# Nanobody mutations at an acylphosphatase interface

The target is an archaeal acylphosphatase.

Target sequence: MKKAIRLFIQGTVQGIFFRQFIKEHAEKNKVAGFLRNLEDGRVEIFLEGNTENVDAMAAVCRRGPSHSNIRNVEEKPERLQDFKEFKIFNF

Starting nanobody, numbered sequentially along the chain: EVQLLESGGGEVQPGGSLRLSCAASGFTISSYAMSWYRQAPGKQREWVSTITEGGGTIYAESVKGRFTISRDNAKNTLYLQMSSLRAEDTAVYYCAKVEYNPYKGDYLVSSWGQGTLVTVKP

In silico complex, binder last:
Amino acid sequence: MKKAIRLFIQGTVQGIFFRQFIKEHAEKNKVAGFLRNLEDGRVEIFLEGNTENVDAMAAVCRRGPSHSNIRNVEEKPERLQDFKEFKIFNF
Amino acid sequence: EVQLLESGGGEVQPGGSLRLSCAASGFTISSYAMSWYRQAPGKQREWVSTITEGGGTIYAESVKGRFTISRDNAKNTLYLQMSSLRAEDTAVYYCAKVEYNPYKGDYLVSSWGQGTLVTVKP
């Protein structure tokens, strides 16, 4: 069973270290989707894949890398979008 | 040579609908992420929507639920269906090809169209 969620993360999250951490773990957990920086300083992360994998990846996102400062995580359910890989977009 | 040719812009009343088209040549649109951007007079160009190679769609919050991005691979054409149009949607709309930039590690715009004007009358 597949699911999709969208996360909005507030914290020290717009650096290359955070983005690389998320991308590497998304690939390891076999989760597709995207990450993009928002103008207000938050990061938007879309996660899609098998339910167990998405749940595991969401927990990774909530914890963040060592010494990260995650202040708030908002989660929304989403429709499946059929992403084939995890991409970092710079809009 | 990559070309992106937008069409379908025009004047419309608030609450109305328009469909924009972007005819692509020099590449196969299904092999790339494709985006719409817009620029209102005196403002910075802003992202509107993206469709990925696999067909997944992403929308800016300001247009979610009102705009639908799609493509016709046989016609090599990208579309933006706009509905429930508001005065703040008035802008020149640009079609864009999105590619991976290995130096930045991000997907970003590599080619732009010329734009098509959408005017929502007050």
């Amino acid at each position: 069973m597949k699911k999709a969620i969208r996360l909005f993360i507030q914290g020290t999250v717009q650096g290359i270290f955070f983005r690389q951490f998320i991308k590497e773990h998304a690939e390891k957990n076999k989760v597709a989707g995207f990450l993009r920086n928002l103008e207000d300083g938050r990061v938007e992360i879309f996660l899609e894949g098998n339910t167990e994998n998405v749940d595991a990846m969401a927990a990774v996102c909530r914890r963040g890398p060592s010494h990260s400062n995650i202040r708030n995580v908002e989660e929304k359910p989403e429709r499946l979008q059929d992403f084939k890989e995890f991409k970092i977009f710079n809009f | 040579e990559v070309q992106l040719l937008e069409s379908g812009g025009g004047e419309v009343q608030p609450g109305g609908s328009l469909r924009l088209s972007c005819a692509a040549s020099g590449f196969t649109i299904s092999s790339y992420a494709m985006s719409w951007y817009r620029q209102a007079p005196g403002k910075q160009r802003e992202w509107v929507s993206t469709i990925t190679e696999g067909g997944g769609t992403i929308y800016a919050e300001s247009v979610k639920g009102r705009f639908t991005i799609s493509r016709d691979n046989a016609k090599n054409t990208l579309y933006l269906q706009m509905s429930s149009l508001r005065a703040e949607d008035t802008a020149v709309y640009y079609c864009a090809k999105v590619e991976y930039n290995p130096y930045k590690g991000d997907y970003l715009v590599s080619s732009w169209g010329q734009g098509t004007l959408v005017t929502v009358k007050p």

All structures and effects on binding described here are computed predictions, not laboratory measurements.

## Glu53→Ser

Given Glu53→Ser in CDR2, the mutant is expected to fall short of the starting design in binding the target. Glu53 forms a salt bridge with target Lys87, which a short, neutral serine cannot reproduce. The mutant cannot be placed reliably on the target, so loss of this charge pair is a likely but unconfirmed cause. Glu53 stays.

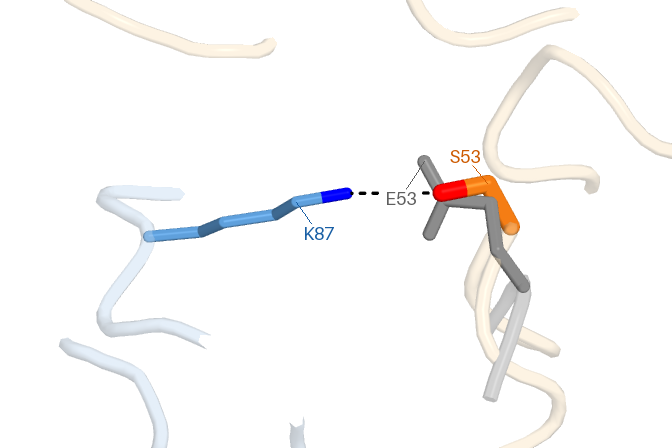
Glu53→Ser beside target Lys87, with the old side chain in gray, the new one in orange and the target residue in blue. Throughout, dashed lines are the polar contacts of just the one model drawn; some don't hold up in repeat predictions, and the text doesn't count them.

## Gly105→Ala

Under Gly105→Ala in CDR3, the interface is predicted to become weaker. Gly105 only grazes target Ile88, and the mutant has no dependable binding orientation, so contacts do not explain the result. Glycine permits backbone angles that alanine disfavors, and the loop may need that freedom. The mutation is dropped.

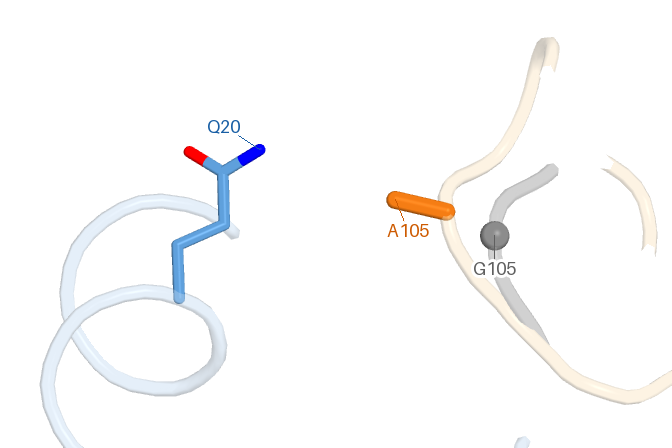
Gly105→Ala, shown with target Gln20.

## Ile58→Tyr

The Ile58→Tyr mutation in CDR2 reduces predicted affinity for the target. Ile58 rests against the rings of target Phe34 and Phe89, both on strands. A larger side chain with a polar hydroxyl may fit this hydrophobic patch poorly, although the mutant's placement is too uncertain to show how. Isoleucine is retained.

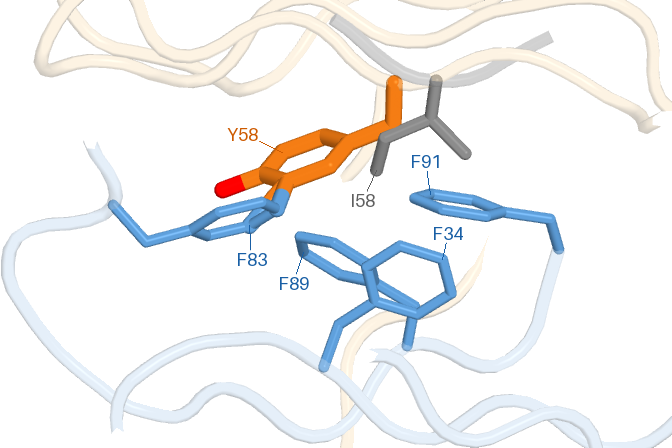
Ile58→Tyr among target Phe34, Phe83, Phe89 and Phe91.

## Glu53→Trp

With Glu53→Trp, the modelled complex seems more loosely bound. No well-defined arrangement emerges for this CDR2 mutant. Tryptophan offers far more surface than serine but likewise lacks a charge to pair with target Lys87, suggesting that bulk does not replace the salt bridge. The starting design stands.

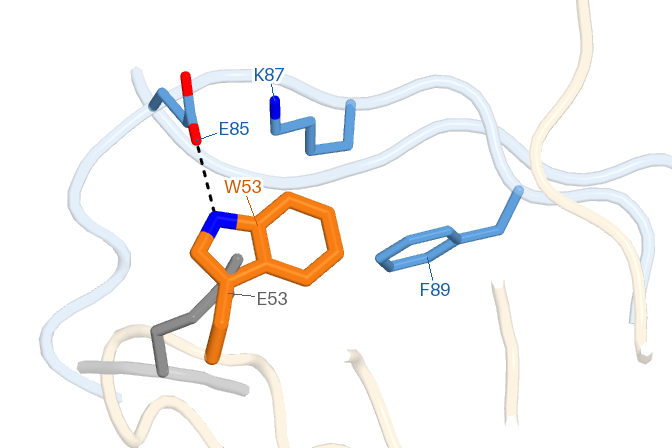
Glu53→Trp with target Glu85, Lys87 and Phe89.

## Ile58→Val

In the Ile58→Val mutant, predicted target binding is diminished. Valine remains hydrophobic and branched but is one carbon smaller, so it may cover target Phe34 and Phe89 less fully; its contacts cannot be assigned reliably. Together with the tyrosine result, this suggests a site sensitive to size and shape. Ile58 is kept.

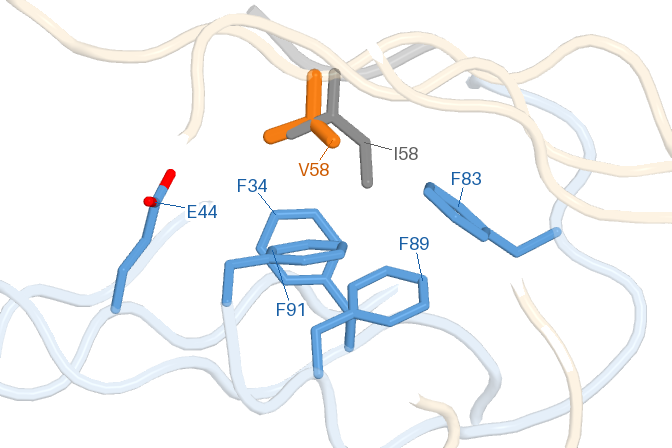
Ile58→Val with target Phe34, Glu44, Phe83, Phe89 and Phe91.

## Gly56→Thr

Within the binder, Gly56→Thr decreases computed affinity for the target. This CDR2 glycine lightly brushes Gln81 and Phe83 in a target loop. Threonine may crowd that loop or restrict the binder's backbone, but the mutant's geometry is too doubtful to tell. The mutation is not carried forward.

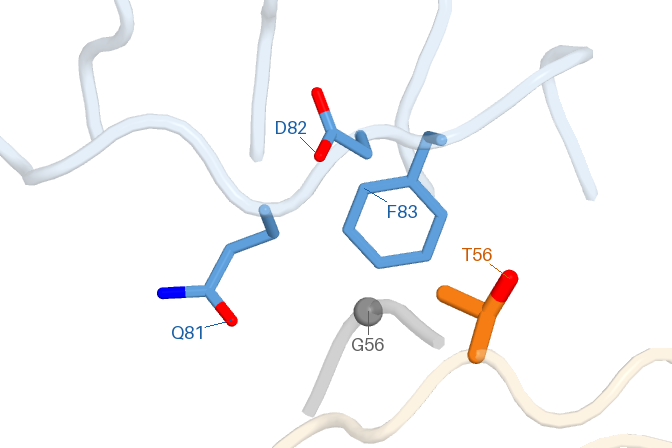
Gly56→Thr beside target Gln81, Asp82 and Phe83.

## Glu53→Lys

Given Glu53→Lys, the mutant is expected to bind less well than the best design so far, still the starting sequence. Its position on the target is unresolved, but in the original arrangement the charge reversal would replace attraction to target Lys87 with repulsion. Serine, tryptophan and lysine all remove the negative charge, the simplest shared explanation for their results. Glutamate remains.

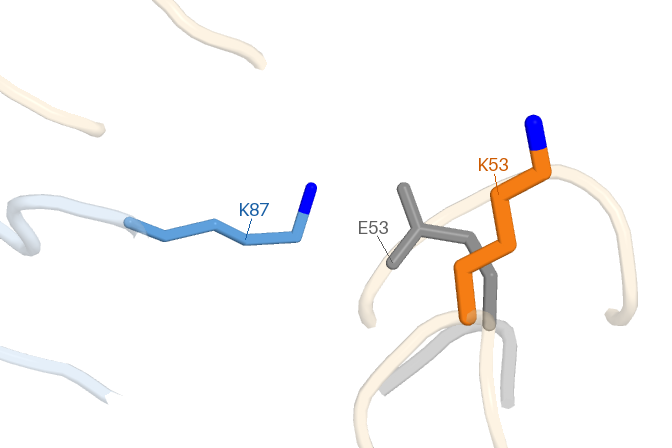
Glu53→Lys near target Lys87, with the mutant superimposed on the earlier design's pose.

## Thr50→Gln

Under Thr50→Gln in CDR2, the modelled interface becomes weaker. Thr50 lies against target Phe91, the last residue of that chain. Glutamine is longer, more flexible and tipped with a polar amide, which may suit the ring less well than compact threonine does. No trustworthy bound structure is available to check this, and Thr50 stays.

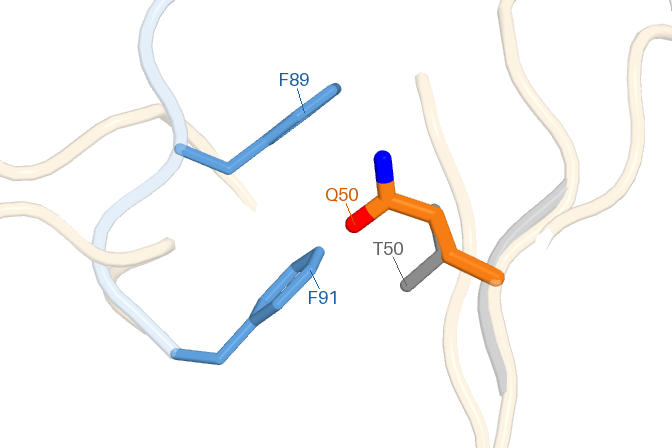
Thr50→Gln with target Phe89 and Phe91, with the mutant overlaid on the earlier design's pose.

## Thr52→Leu

The Thr52→Leu mutation in CDR2 is predicted to reduce affinity. Thr52 sits against target Phe83. Leucine is generally a good partner for an aromatic ring, so the difficulty may be its greater size or the missing hydroxyl. The mutant's uncertain orientation leaves this open, and threonine is kept.

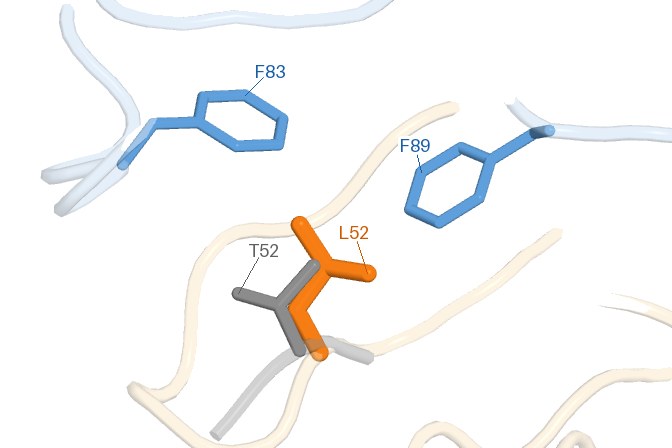
Thr52→Leu beside target Phe83 and Phe89.

## Asp106→Leu

With Asp106→Leu in CDR3, the predicted complex seems more tightly bound. Asp106 contacts target Asn90 and forms a hydrogen bond with it. Leucine gives up that bond but stays against Asn90 and also reaches target Ile88. The added hydrophobic contact, perhaps helped by no longer having to strip water from a carboxylate, appears to outweigh the loss. This mutant becomes the best design so far.

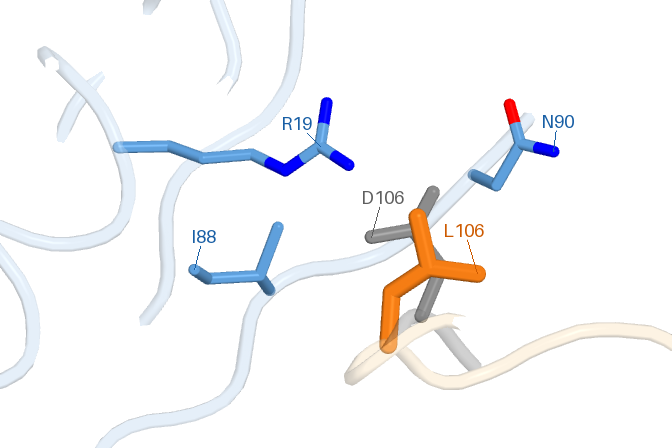
Asp106→Leu with target Arg19, Ile88 and Asn90.

## Thr50→Tyr

In the Thr50→Tyr mutant, computed binding is diminished relative to the Leu106 design. Where threonine meets target Phe91, tyrosine lies against target Phe83 and Phe89, and the binder shifts. Binder Tyr59 gains a backbone hydrogen bond to target Arg6, while binder Glu61 and Lys64 form salt bridges with target Lys76 and Glu78, respectively. Binder Glu53 also escapes the nearby negative charge of target Glu85.

However, binder Ile58 and Val98 both lose contact with target Phe89, and the polar gains apparently do not compensate for the disturbed packing. As with glutamine, position 50 seems to accommodate a larger residue poorly. The mutation is dropped.

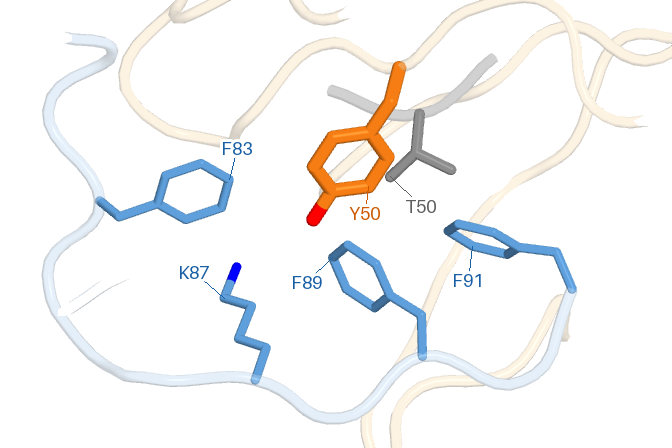
Thr50→Tyr among target Phe83, Lys87, Phe89 and Phe91.

## Tyr100→Trp

Within the binder's CDR3, Tyr100→Trp decreases predicted affinity. Tyrosine scarcely reaches Lys23 on a target helix, whereas the larger tryptophan ring settles against it. The contacts do not account for the decline, but they show that a closer contact need not improve a design. Tyr100 is retained.

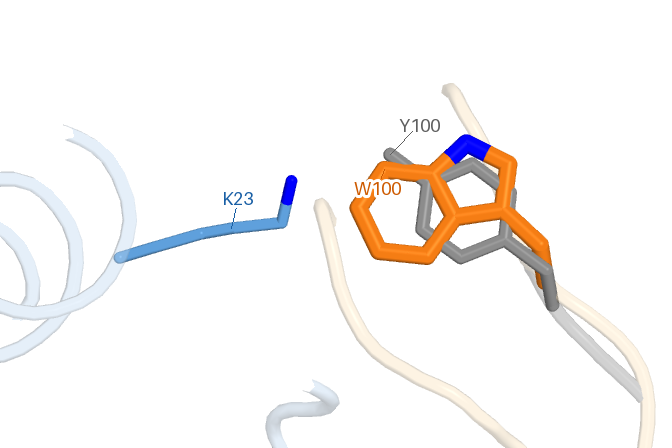
Tyr100→Trp beside target Lys23.

## Leu108→Asp

Given Leu108→Asp in CDR3, the mutant is expected to surpass the best design so far in binding by a wide margin. In that design, Leu108 makes only glancing contact with target Asn90. Aspartate fits against Asn90 and forms a hydrogen bond with it, and elsewhere binder Glu61 gains a salt bridge with target Arg6.

A short hydrogen-bond acceptor probably suits this polar spot better than a hydrocarbon side chain, though the distant salt bridge may contribute. Asp108 is carried forward with Leu106.

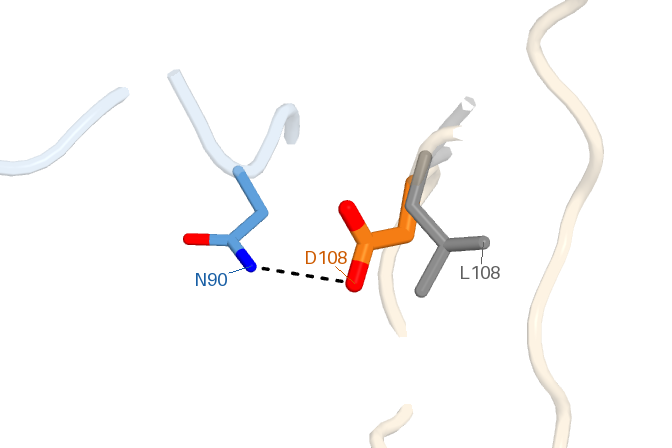
Leu108→Asp beside target Asn90.

## Gly56→Thr alongside Leu106 and Asp108

Under Gly56→Thr in this newer background, the interface is predicted to become weaker. Threonine turns glycine's faint contacts with target Gln81 and Phe83 into close ones and adds a hydrogen bond to the backbone of target Asp82. Meanwhile, binder Thr52 loses its packing against target Phe83 and Phe89, and binder Thr57 loses its backbone hydrogen bond to target Gln81.

The new side chain seems to make contacts at its neighbors' expense, which could also explain the earlier result at this position. Gly56 stays.

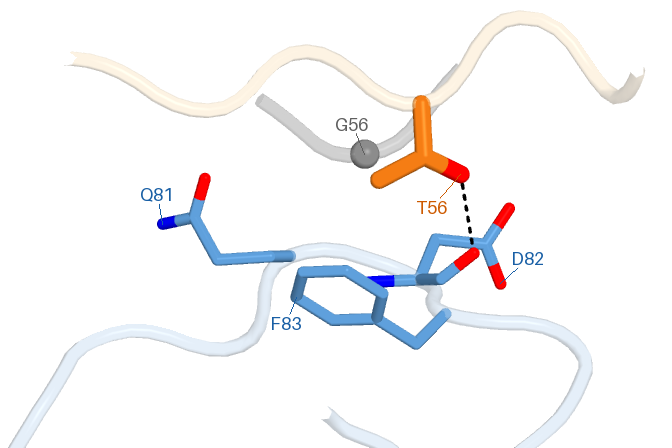
Gly56→Thr with target Gln81, Asp82 and Phe83.

## Ala33→Val

The Ala33→Val mutation in CDR1 enhances predicted affinity. Alanine hardly reaches target Phe89, while valine presses against both that ring and target Lys87. Binder Thr52 and Val98 give up their contacts with Phe89, so valine may simply be better placed to cover it, and the nonpolar stem of Lys87 is a plausible partner too. Val33 joins the best design so far.

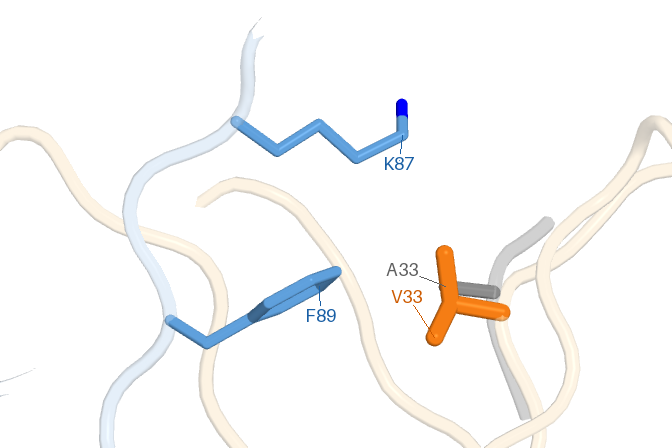
Ala33→Val beside target Lys87 and Phe89.

## Tyr107→Arg

With Tyr107→Arg in CDR3, the modelled complex seems far more loosely bound. Tyr107 lies against target Lys87 and Phe89, forms a hydrogen bond with Lys87, and pairs its backbone with those of target Ile88 and Asn90. Arginine preserves the packing partners and backbone bonds and adds a salt bridge with target Glu85.

However, it loses the hydrogen bond to Lys87 and brings a positive charge close to that lysine. Binder Lys104 also loses its backbone hydrogen bond to target Arg19. Repulsion, the lost bonds and removal of the aromatic ring probably outweigh the new salt bridge. Tyr107 is kept.

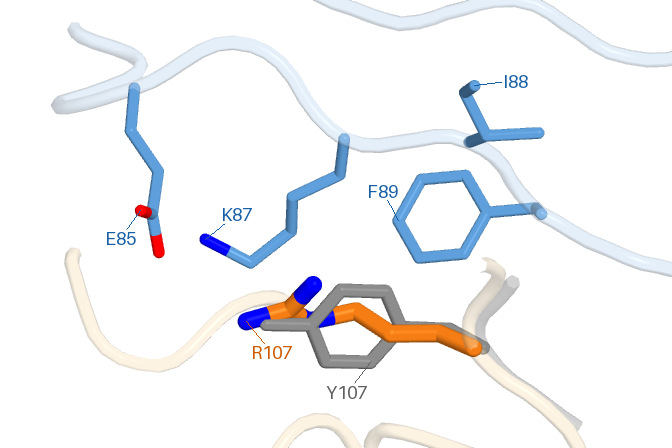
Tyr107→Arg with target Glu85, Lys87, Ile88 and Phe89.

## Ala33→Val, Asp106→Leu and Leu108→Asp together

The best design overall carries these three mutations. It is predicted to bind far better than the starting design, and its interface is modelled with confidence.

Final sequence: EVQLLESGGGEVQPGGSLRLSCAASGFTISSYVMSWYRQAPGKQREWVSTITEGGGTIYAESVKGRFTISRDNAKNTLYLQMSSLRAEDTAVYYCAKVEYNPYKGLYDVSSWGQGTLVTVKP

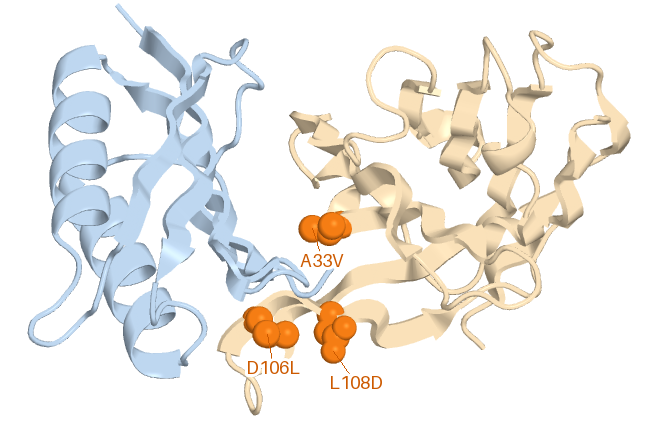
The whole final complex, with the target in pale blue, the binder in pale orange and the side chains from Ala33→Val, Asp106→Leu and Leu108→Asp as orange spheres.

The predictions favor a binder that pairs its CDR3 backbone with target Ile88 and Asn90 while covering the nearby phenylalanines. In CDR3, they favor hydrophobic leucine at 106 against target Ile88, tyrosine at 107 across target Lys87 and Phe89, and aspartate at 108 bonding to target Asn90. Leucine and aspartate thus trade places, each apparently suiting its own surroundings.

On the aromatic surface, the preferred residues are compact and branched: binder Val33 against target Phe89, Thr50 against Phe91, Thr52 against Phe83, and Ile58 among Phe34, Phe83 and Phe89. Binder position 53 favors a negative charge facing target Lys87, despite nearby target Glu85. Framework Trp47 contacts target Arg36 and Phe91, and binder Thr57 bonds to target Gln81, though neither position is varied here.

The predictions disfavor enlarging binder positions 50, 52 or 100, resizing Ile58 in either direction, adding side chains at Gly56 or Gly105, and placing positive charge near target Lys87. New contacts tend to help when they leave the neighboring packing and backbone hydrogen bonds largely intact.